# A Minibinder for the MT0933-like Antitoxin Protein

Our target was the bacterial MT0933-like antitoxin protein.

Target sequence: MSQLGQLKGQIESIAQQAKSTGGQLSAFKAKFSQAAGQVQSTIGGSAQSKDKEVVQAIQDAQSKVDAAVEALNQAARVAAAYGQSL

Starting binder: SKEKEKLREIAEVIEKVRELTLDVAANLAKKMFGEKAAEVILEHAEKHDYDAREELAKAMGGDEEMADIFQSLLNLIKNDYEQKKQVEKLLQ

Predicted starting complex, target first:
């Protein structure tokens, strides 16, 4: 077991974990869409600014998840390239 | 060194993602369920104690499905924290 081989394995594991986290975050976009639909369909008599704030917050969350997924994919690519260069 | 520079870049991205995910979880919980739900998320993340399922369900009026969703977000924040620690260990 070489120190370089151990470092390479750790770096490649970091790359795989970042990619997996990105996939899990991306899956939450569908859950946010379901929540928005539930708010719209379960209006308890008021289409007040509160309901619009929740829907807007869900849409904002989806944009932030997209940004986080892109960042995680970039980290995975950097780590994978680095690990392969070892 | 070039190795340490690459590892620092990776750690910085992971930390940005962790911060973004925490902001999403806390802000959304606040808007949907109020300040108590956001406080549960923020306090557990600050203490690095990521098992908040019972407290989330209570703060969310017993909504088990939403508590599961927000607990899953906390688990992702935990994974980011642990991954950043793993990268920092390699920088030593």
């Amino acid at each position: 077991m070489s120190q370089l081989g151990q470092l390479k394995g750790q770096i490649e594991s970091i790359a795989q974990q970042a990619k997996s986290t990105g996939g899990q975050l991306s899956a939450f976009k569908a859950k946010f869409s379901q929540a928005a639909g539930q708010v719209q369909s379960t209006i308890g008599g008021s289409a007040q600014s509160k309901d619009k704030e929740v829907v807007q917050a869900i849409q904002d969350a989806q944009s932030k998840v997209d940004a986080a997924v892109e960042a995680l994919n970039q980290a995975a690519r950097v780590a994978a390239a680095y690990g392969q260069s070892l | 060194s070039k190795e340490k520079e690459k590892l620092r870049e990776i750690a910085e991205v992971i930390e940005k993602v962790r911060e973004l995910t925490l902001d999403v979880a806390a802000n959304l919980a606040k808007k949907m369920f109020g300040e108590k739900a956001a406080e549960v998320i923020l306090e557990h993340a600050e203490k690095h104690d990521y098992d908040a399922r019972e407290e989330l369900a209570k703060a969310m009026g017993g909504d088990e499905e939403m508590a599961d969703i927000f607990q899953s977000l906390l688990n992702l924040i935990k994974n980011d924290y642990e991954q950043k620690k793993q990268v920092e260990k390699l920088l030593q």

Every structure and every effect on binding here was a computer's prediction about the interface, not a measurement.

## The two contact helices

Let's begin on helix 4 of the binder, with L73V. This mutation was predicted to diminish binding. The leucine had rested against the aromatic ring of the target's F28, and with valine the binder could no longer be placed reliably on the target. Valine is shorter and less comfortable in a helix, so it may have failed to reach that ring. We stayed with the starting design.

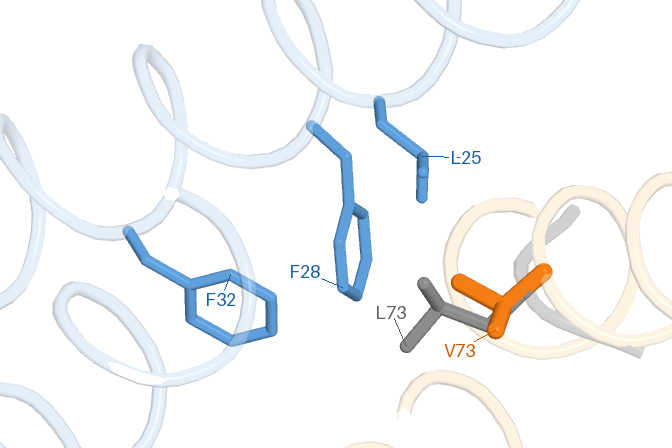
L73V is shown near the target's L25, F28 and F32, with the old side chain in gray, the new one in orange and target residues in blue. Here and below, any dashes link polar atoms that lie close in one sampled model; the discussion ignores those that don't recur across predictions.

The next candidate, V17I/Q83F, was expected to reduce affinity. On helix 1, V17 had met the target's A68, A71 and L72. On helix 4, Q83 had touched the target's I14 and hydrogen-bonded to its backbone. Both mutations added bulk, and a phenylalanine side chain cannot make that bond, but with no dependable model of the complex we could not assign the blame to either.

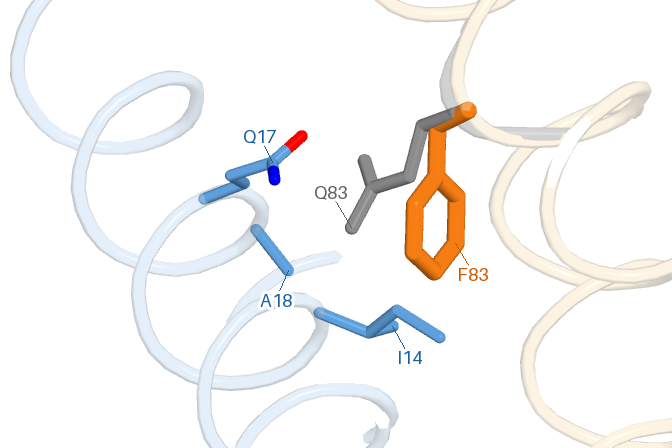
Q83F is laid onto the earlier design's pose, beside the target's I14, Q17 and A18.

With L90S, near the end of helix 4, the modelled interaction got weaker. The leucine had lain against the target's L7 and Q10, whereas the serine variant's position on the target was uncertain. A small polar side chain was probably a poor substitute for that nonpolar cover, even at the edge of the interface.

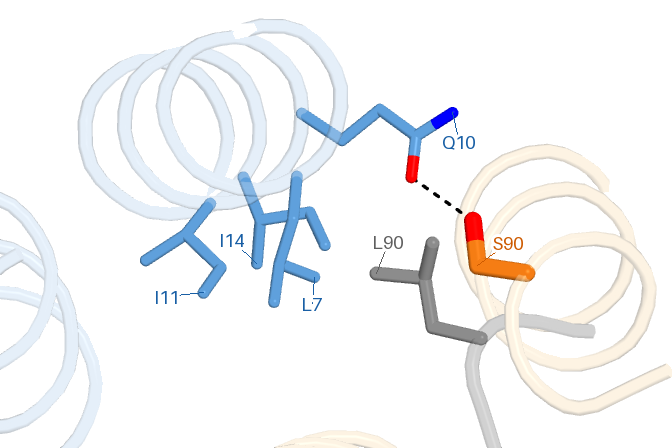
L90S appears with the target's L7, Q10, I11 and I14.

Then came V17S/L73M, which was predicted to bind far better. S17 kept the target's A68 and L72 but let go of A71, while M73 held on to the target's F28 and also reached F32. Elsewhere, the binder's E9 gained a hydrogen bond to the target's Q74 and a contact with V78, the binder's V13 picked up Q74, and its L90 lost the target's Q10.

Why might that have helped? Methionine's long, flexible chain suits a pair of aromatic rings, and a smaller residue at 17 may have let helix 1 settle. Neither mutation was tested alone, so the credit belonged to the pair. This candidate became the parent sequence, the one on which further mutations were made.

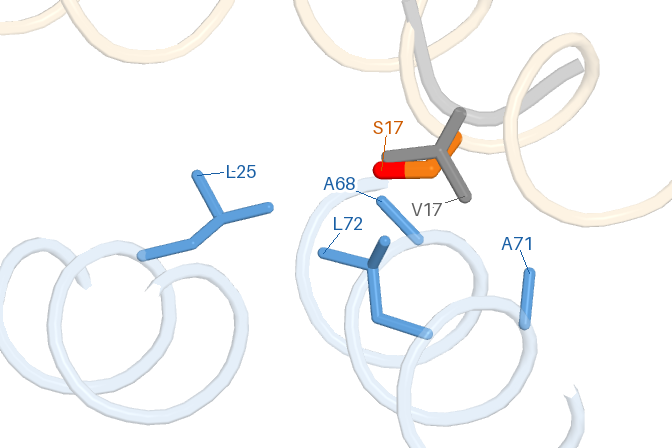
V17S is drawn among the target's L25, A68, A71 and L72.

## Along helix 1

At the start of helix 1, E3D was predicted to be tolerated. Aspartate leaned on the target's Y82 just as glutamate had, so the extra carbon seemed unnecessary. A tie did not replace the parent sequence, and E3 stayed.

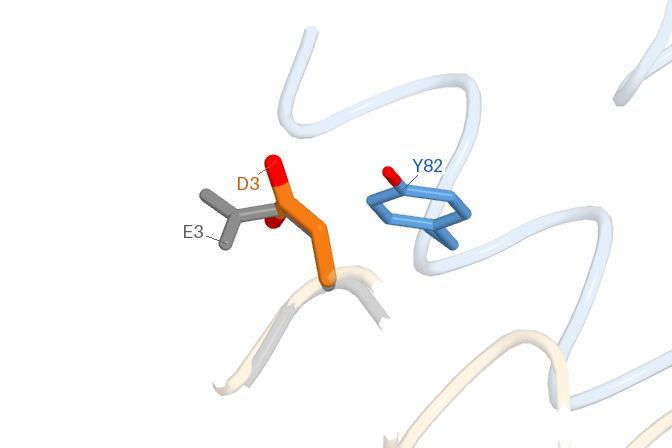
E3D is shown next to the target's Y82.

K6R/V87I left the modelled interaction about as strong as before. R6 retained the lysine's contact with the target's Y82 and added a hydrogen bond to S85, while I87, on helix 4, met the target's I14 as valine had. Notice that an extra hydrogen bond came without a net predicted gain. Neither mutation was kept.

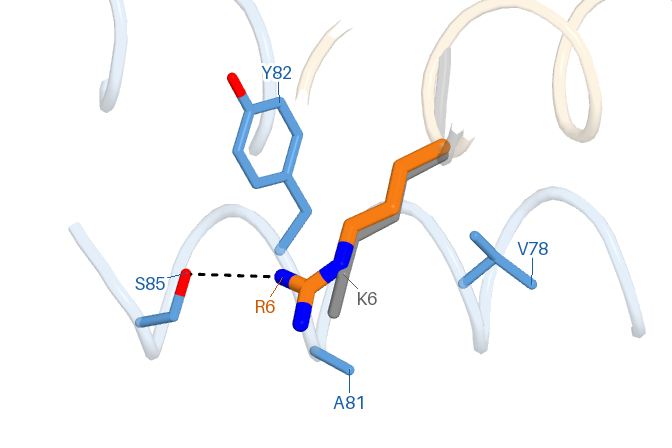
K6R appears alongside the target's V78, A81, Y82 and S85.

Farther along helix 1, V13N was expected to enhance affinity. Asparagine touched the same target residues as valine, namely A71, Q74 and A75, and the binder's own I14 lost its contact with A75. A polar amide may have been more at home beside Q74, but no new hydrogen bond appeared, and the contacts did not really explain the result. We carried N13 forward with S17 and M73 as the new parent sequence.

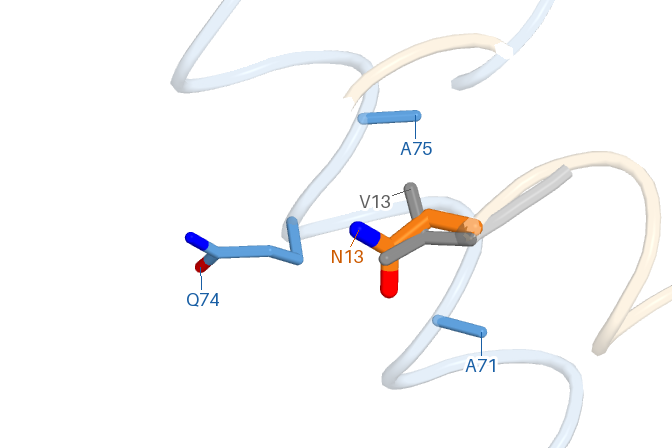
V13N is drawn with the target's A71, Q74 and A75.

T21P was predicted to be damaging. Threonine had only grazed the target's L25 and A68, and proline made fuller contact with both. The binder's M73 also gained L25, while its K31 lost the target's A57. So why the setback? Proline lacks the backbone hydrogen that holds a helix together, and it probably strained the middle of helix 1. We kept the threonine.

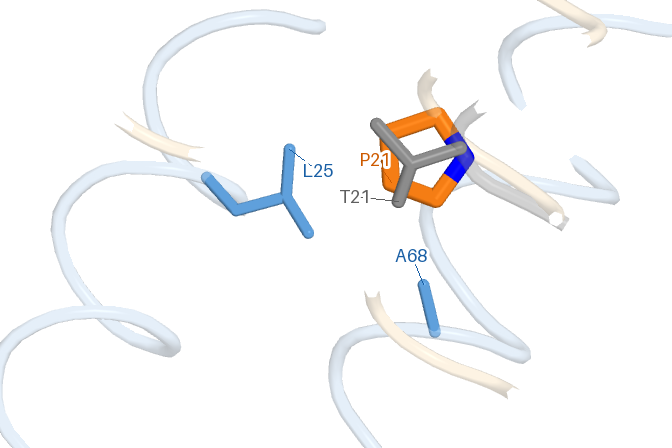
T21P is shown facing the target's L25 and A68.

Predicted binding hardly moved with E9S. The glutamate's hydrogen bond to the target's Q74 disappeared, and its contact with V78 dwindled to a light touch, while the binder's L76 picked up the target's T21. That hydrogen bond had arrived with the large improvement earlier, yet it now looked dispensable. The parent sequence stood.

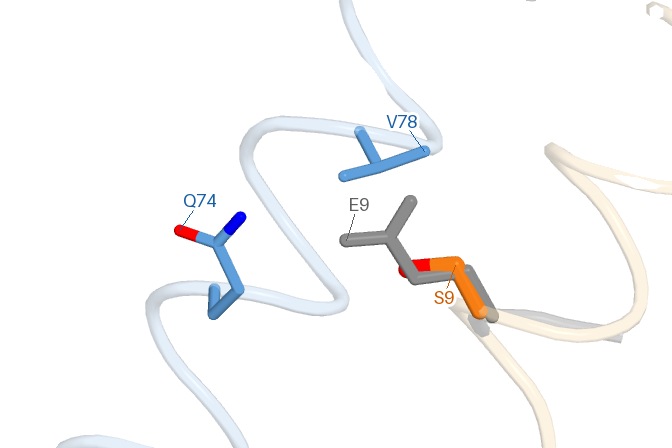
E9S appears beside the target's Q74 and V78.

## The edges of the interface

Toward opposite ends of helix 4, E65R/Q86N was predicted to be neutral. E65 had only skimmed the target's Q34 and Q38, and arginine skimmed Q38 alone. Q86 had rested on the target's I14, whereas the shorter asparagine found no lasting partner. The binder's Q83 also lost its hydrogen bond to the target's I14 backbone and its contact with A18, while the binder's L76 gained the target's T21. Apparently neither mutated position carried much load, and we left both as they had been.

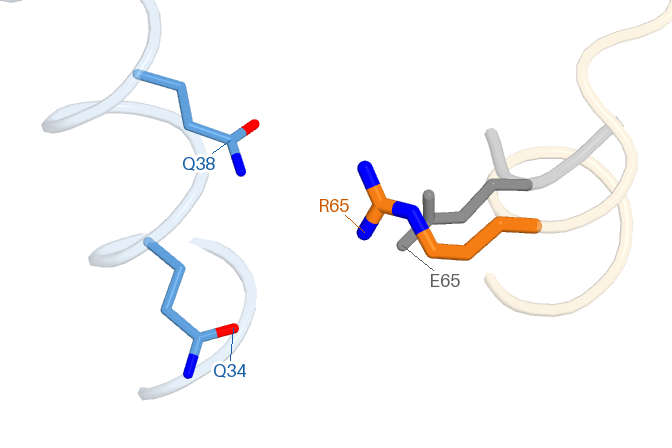
E65R is drawn near the target's Q34 and Q38.

Back on helix 1, E3R/E9N was expected neither to enhance nor to reduce affinity. R3 kept the target's Y82 and reached its L7, while N9 gave up the hydrogen bond to the target's Q74 and only brushed Q74 and V78. The binder's K31 formed a salt bridge with the target's E53, and the binder's own L7 slipped off Y82. These gains and losses may have cancelled, or each may have mattered little. The pair was not retained.

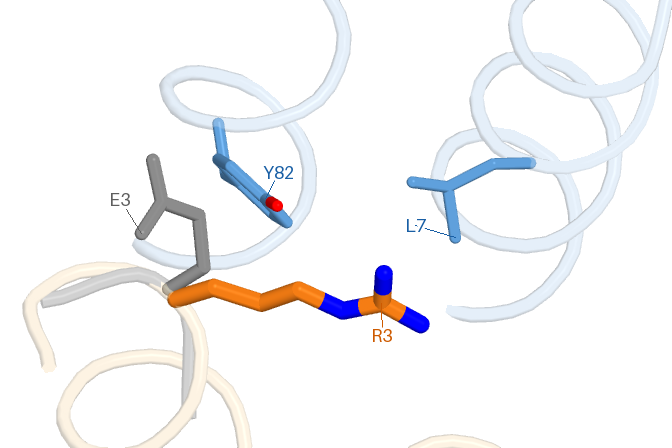
E3R is shown with the target's L7 and Y82.

## Across the helical faces

On helix 4, Q83V was predicted to bind about as well as the parent sequence. Valine stayed against the target's I14 and Q17, but lost A18 and the backbone hydrogen bond. Meanwhile the binder's I14 met the target's A75, its L76 met the target's T21, and its Q86 hydrogen-bonded to Q17. The bond from Q83 thus seemed replaceable, although we had no reason to adopt valine.

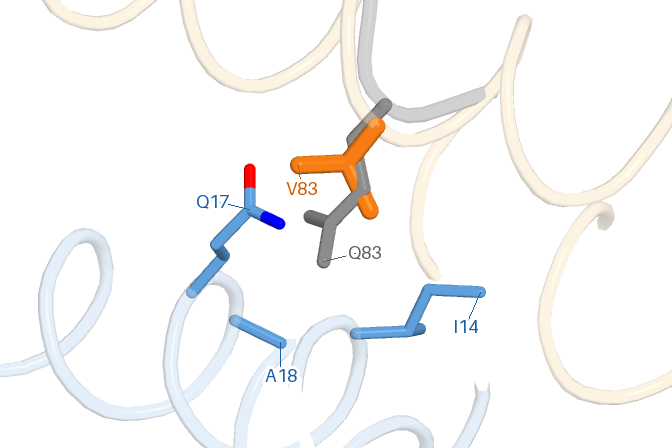
Q83V appears with the target's I14, Q17 and A18.

The modelled interaction also held steady with L76I/Q83M. Isoleucine preserved the leucine's contacts with the target's Q24, L25 and F28. Methionine left the target's I14, hydrogen bond included, and lay along Q17, A18 and T21. The binder's Q86 gained a hydrogen bond to Q17, and its L90 reached the target's I11. This stretch appeared to accept more than one packing arrangement, and the parent sequence remained in place.

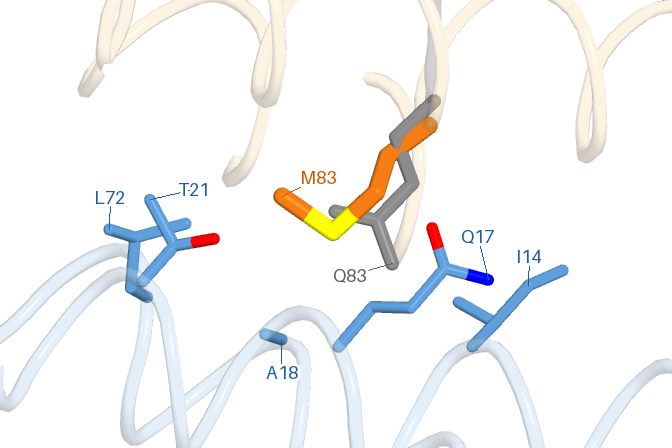
Q83M is drawn among the target's I14, Q17, A18, T21 and L72.

What about L28V, late in helix 1? It was predicted to be tolerated. Leucine had sat against a nonpolar patch formed by the target's F32, A57, I58 and A61, and valine only just reached those residues. You might have expected a penalty, as with the same swap at 73, and the contacts did not explain its absence. L28 stayed.

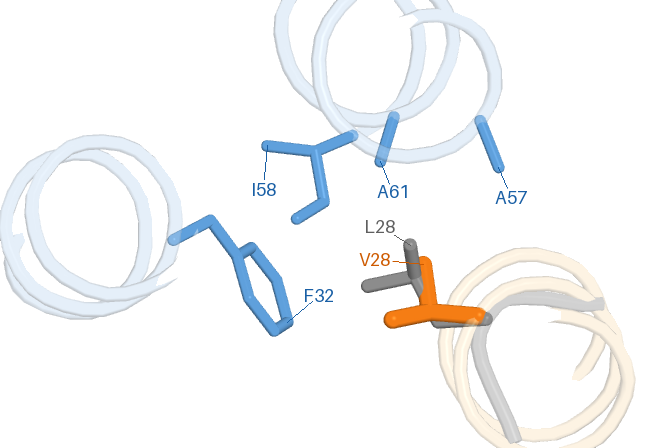
L28V is shown against the target's F32, A57, I58 and A61.

The candidate I14V/D80L brought no clear change in predicted affinity. At binder position 14, either side chain made only glancing contact with the target's L72 and A75. On helix 4, leucine settled against the target's T21 and L72, which aspartate had scarcely reached. New hydrogen bonds ran from the binder's S17 to the target's A68 backbone and from the binder's Q83 to T21, and the binder's I69 met the target's K31. However, Q83 lost the target's A18 and its bond to the target's I14 backbone. The added nonpolar contact may have been offset by this reshuffling, and neither mutation went forward.

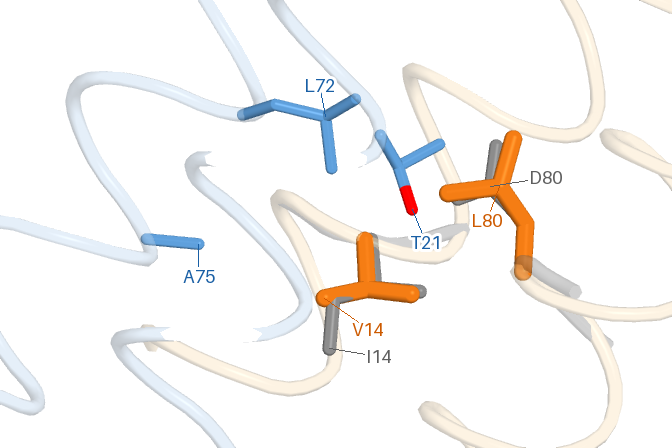
D80L and I14V appear with the target's T21, L72 and A75.

With K31Q, toward the end of helix 1, binding was predicted to stay much the same. Glutamine touched the target's A57 as lysine had, while the binder's I69 and L76 gained the target's K31 and T21, respectively. The positive charge seemed optional, but we kept the lysine.

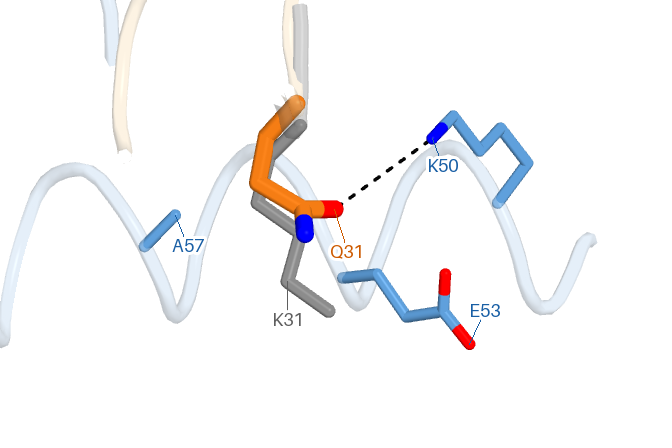
K31Q is drawn near the target's K50, E53 and A57.

N79G, within helix 4, was expected to have little effect on affinity. Asparagine had made only a faint contact with the target's T21, and glycine made no consistent contact at all. Glycine can loosen a helix, but there was apparently little to lose at the interface here. The parent sequence was unchanged.

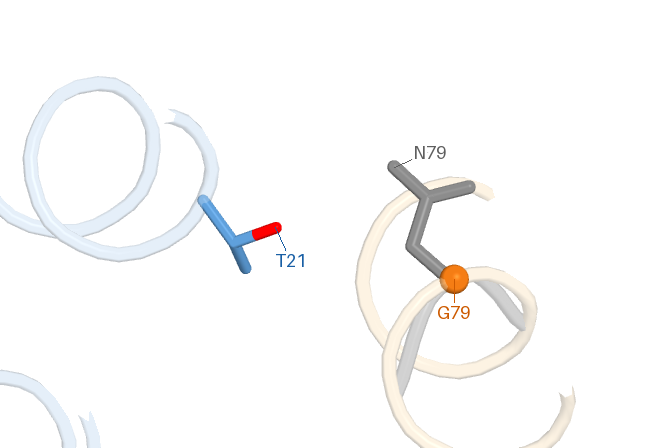
N79G is shown beside the target's T21.

Earlier in the same helix, I69V was predicted neither to boost nor to diminish binding. Both side chains rested on the target's F28, and the binder's K31 gained a salt bridge with the target's E53. The smaller branched residue seemed sufficient at this spot, but it offered no advantage and was not adopted.

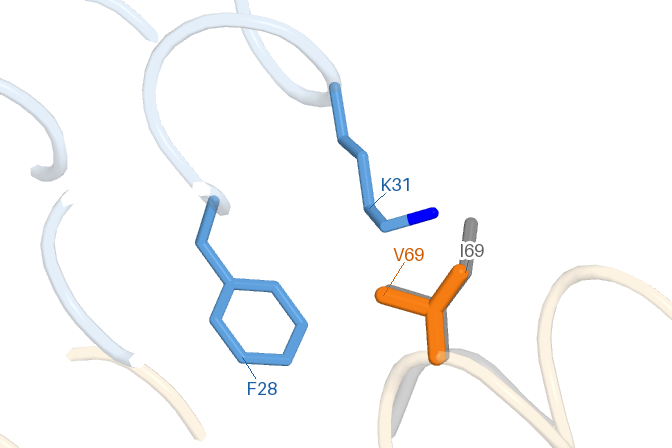
I69V appears next to the target's F28 and K31.

## The whole interface

The best design overall was V13N/V17S/L73M. It was predicted to bind far better than the starting binder, and its interface was modelled with confidence.

Final binder: SKEKEKLREIAENIEKSRELTLDVAANLAKKMFGEKAAEVILEHAEKHDYDAREELAKAMGGDEEMADIFQSMLNLIKNDYEQKKQVEKLLQ

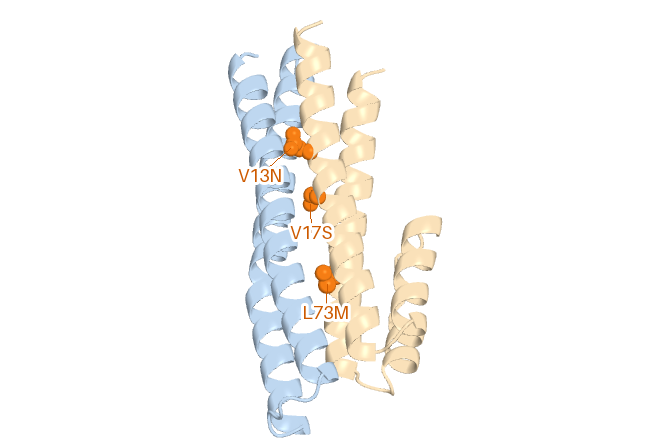
The whole final complex is shown with the target in pale blue, the binder in pale orange and the side chains that differ from the start as orange spheres.

So what did this target want from a binder? The predictions favored two helices covering a largely nonpolar surface. On helix 4, I69, S72, M73 and L76 gathered around the target's F28, with the long, flexible methionine extending to F32. From helix 1, V24 and L28 also met F32, while I10 and L20 covered the target's V78 and A68, and D23 formed a salt bridge with the target's K64. Positions 10, 20, 23, 24 and 72 were never varied, so their importance was inferred from contacts alone.

Opposite the target's alanine-rich stretch from A68 to A75, the predictions favored compact polar residues: asparagine at 13, and serine at 17 when paired with methionine at 73. At 90, they preferred leucine to serine against the target's L7. Binder positions 28, 69 and 76 accepted other branched nonpolar residues, and 3, 9, 31 and 83 accepted changes of chemistry, but extra hydrogen bonds or salt bridges at the margins brought no clear predicted gain.

The predictions argued against valine at 73, serine at 90, the combined bulk of isoleucine at 17 and phenylalanine at 83, and proline at 21, in the middle of helix 1, however well it appeared to fit against the target.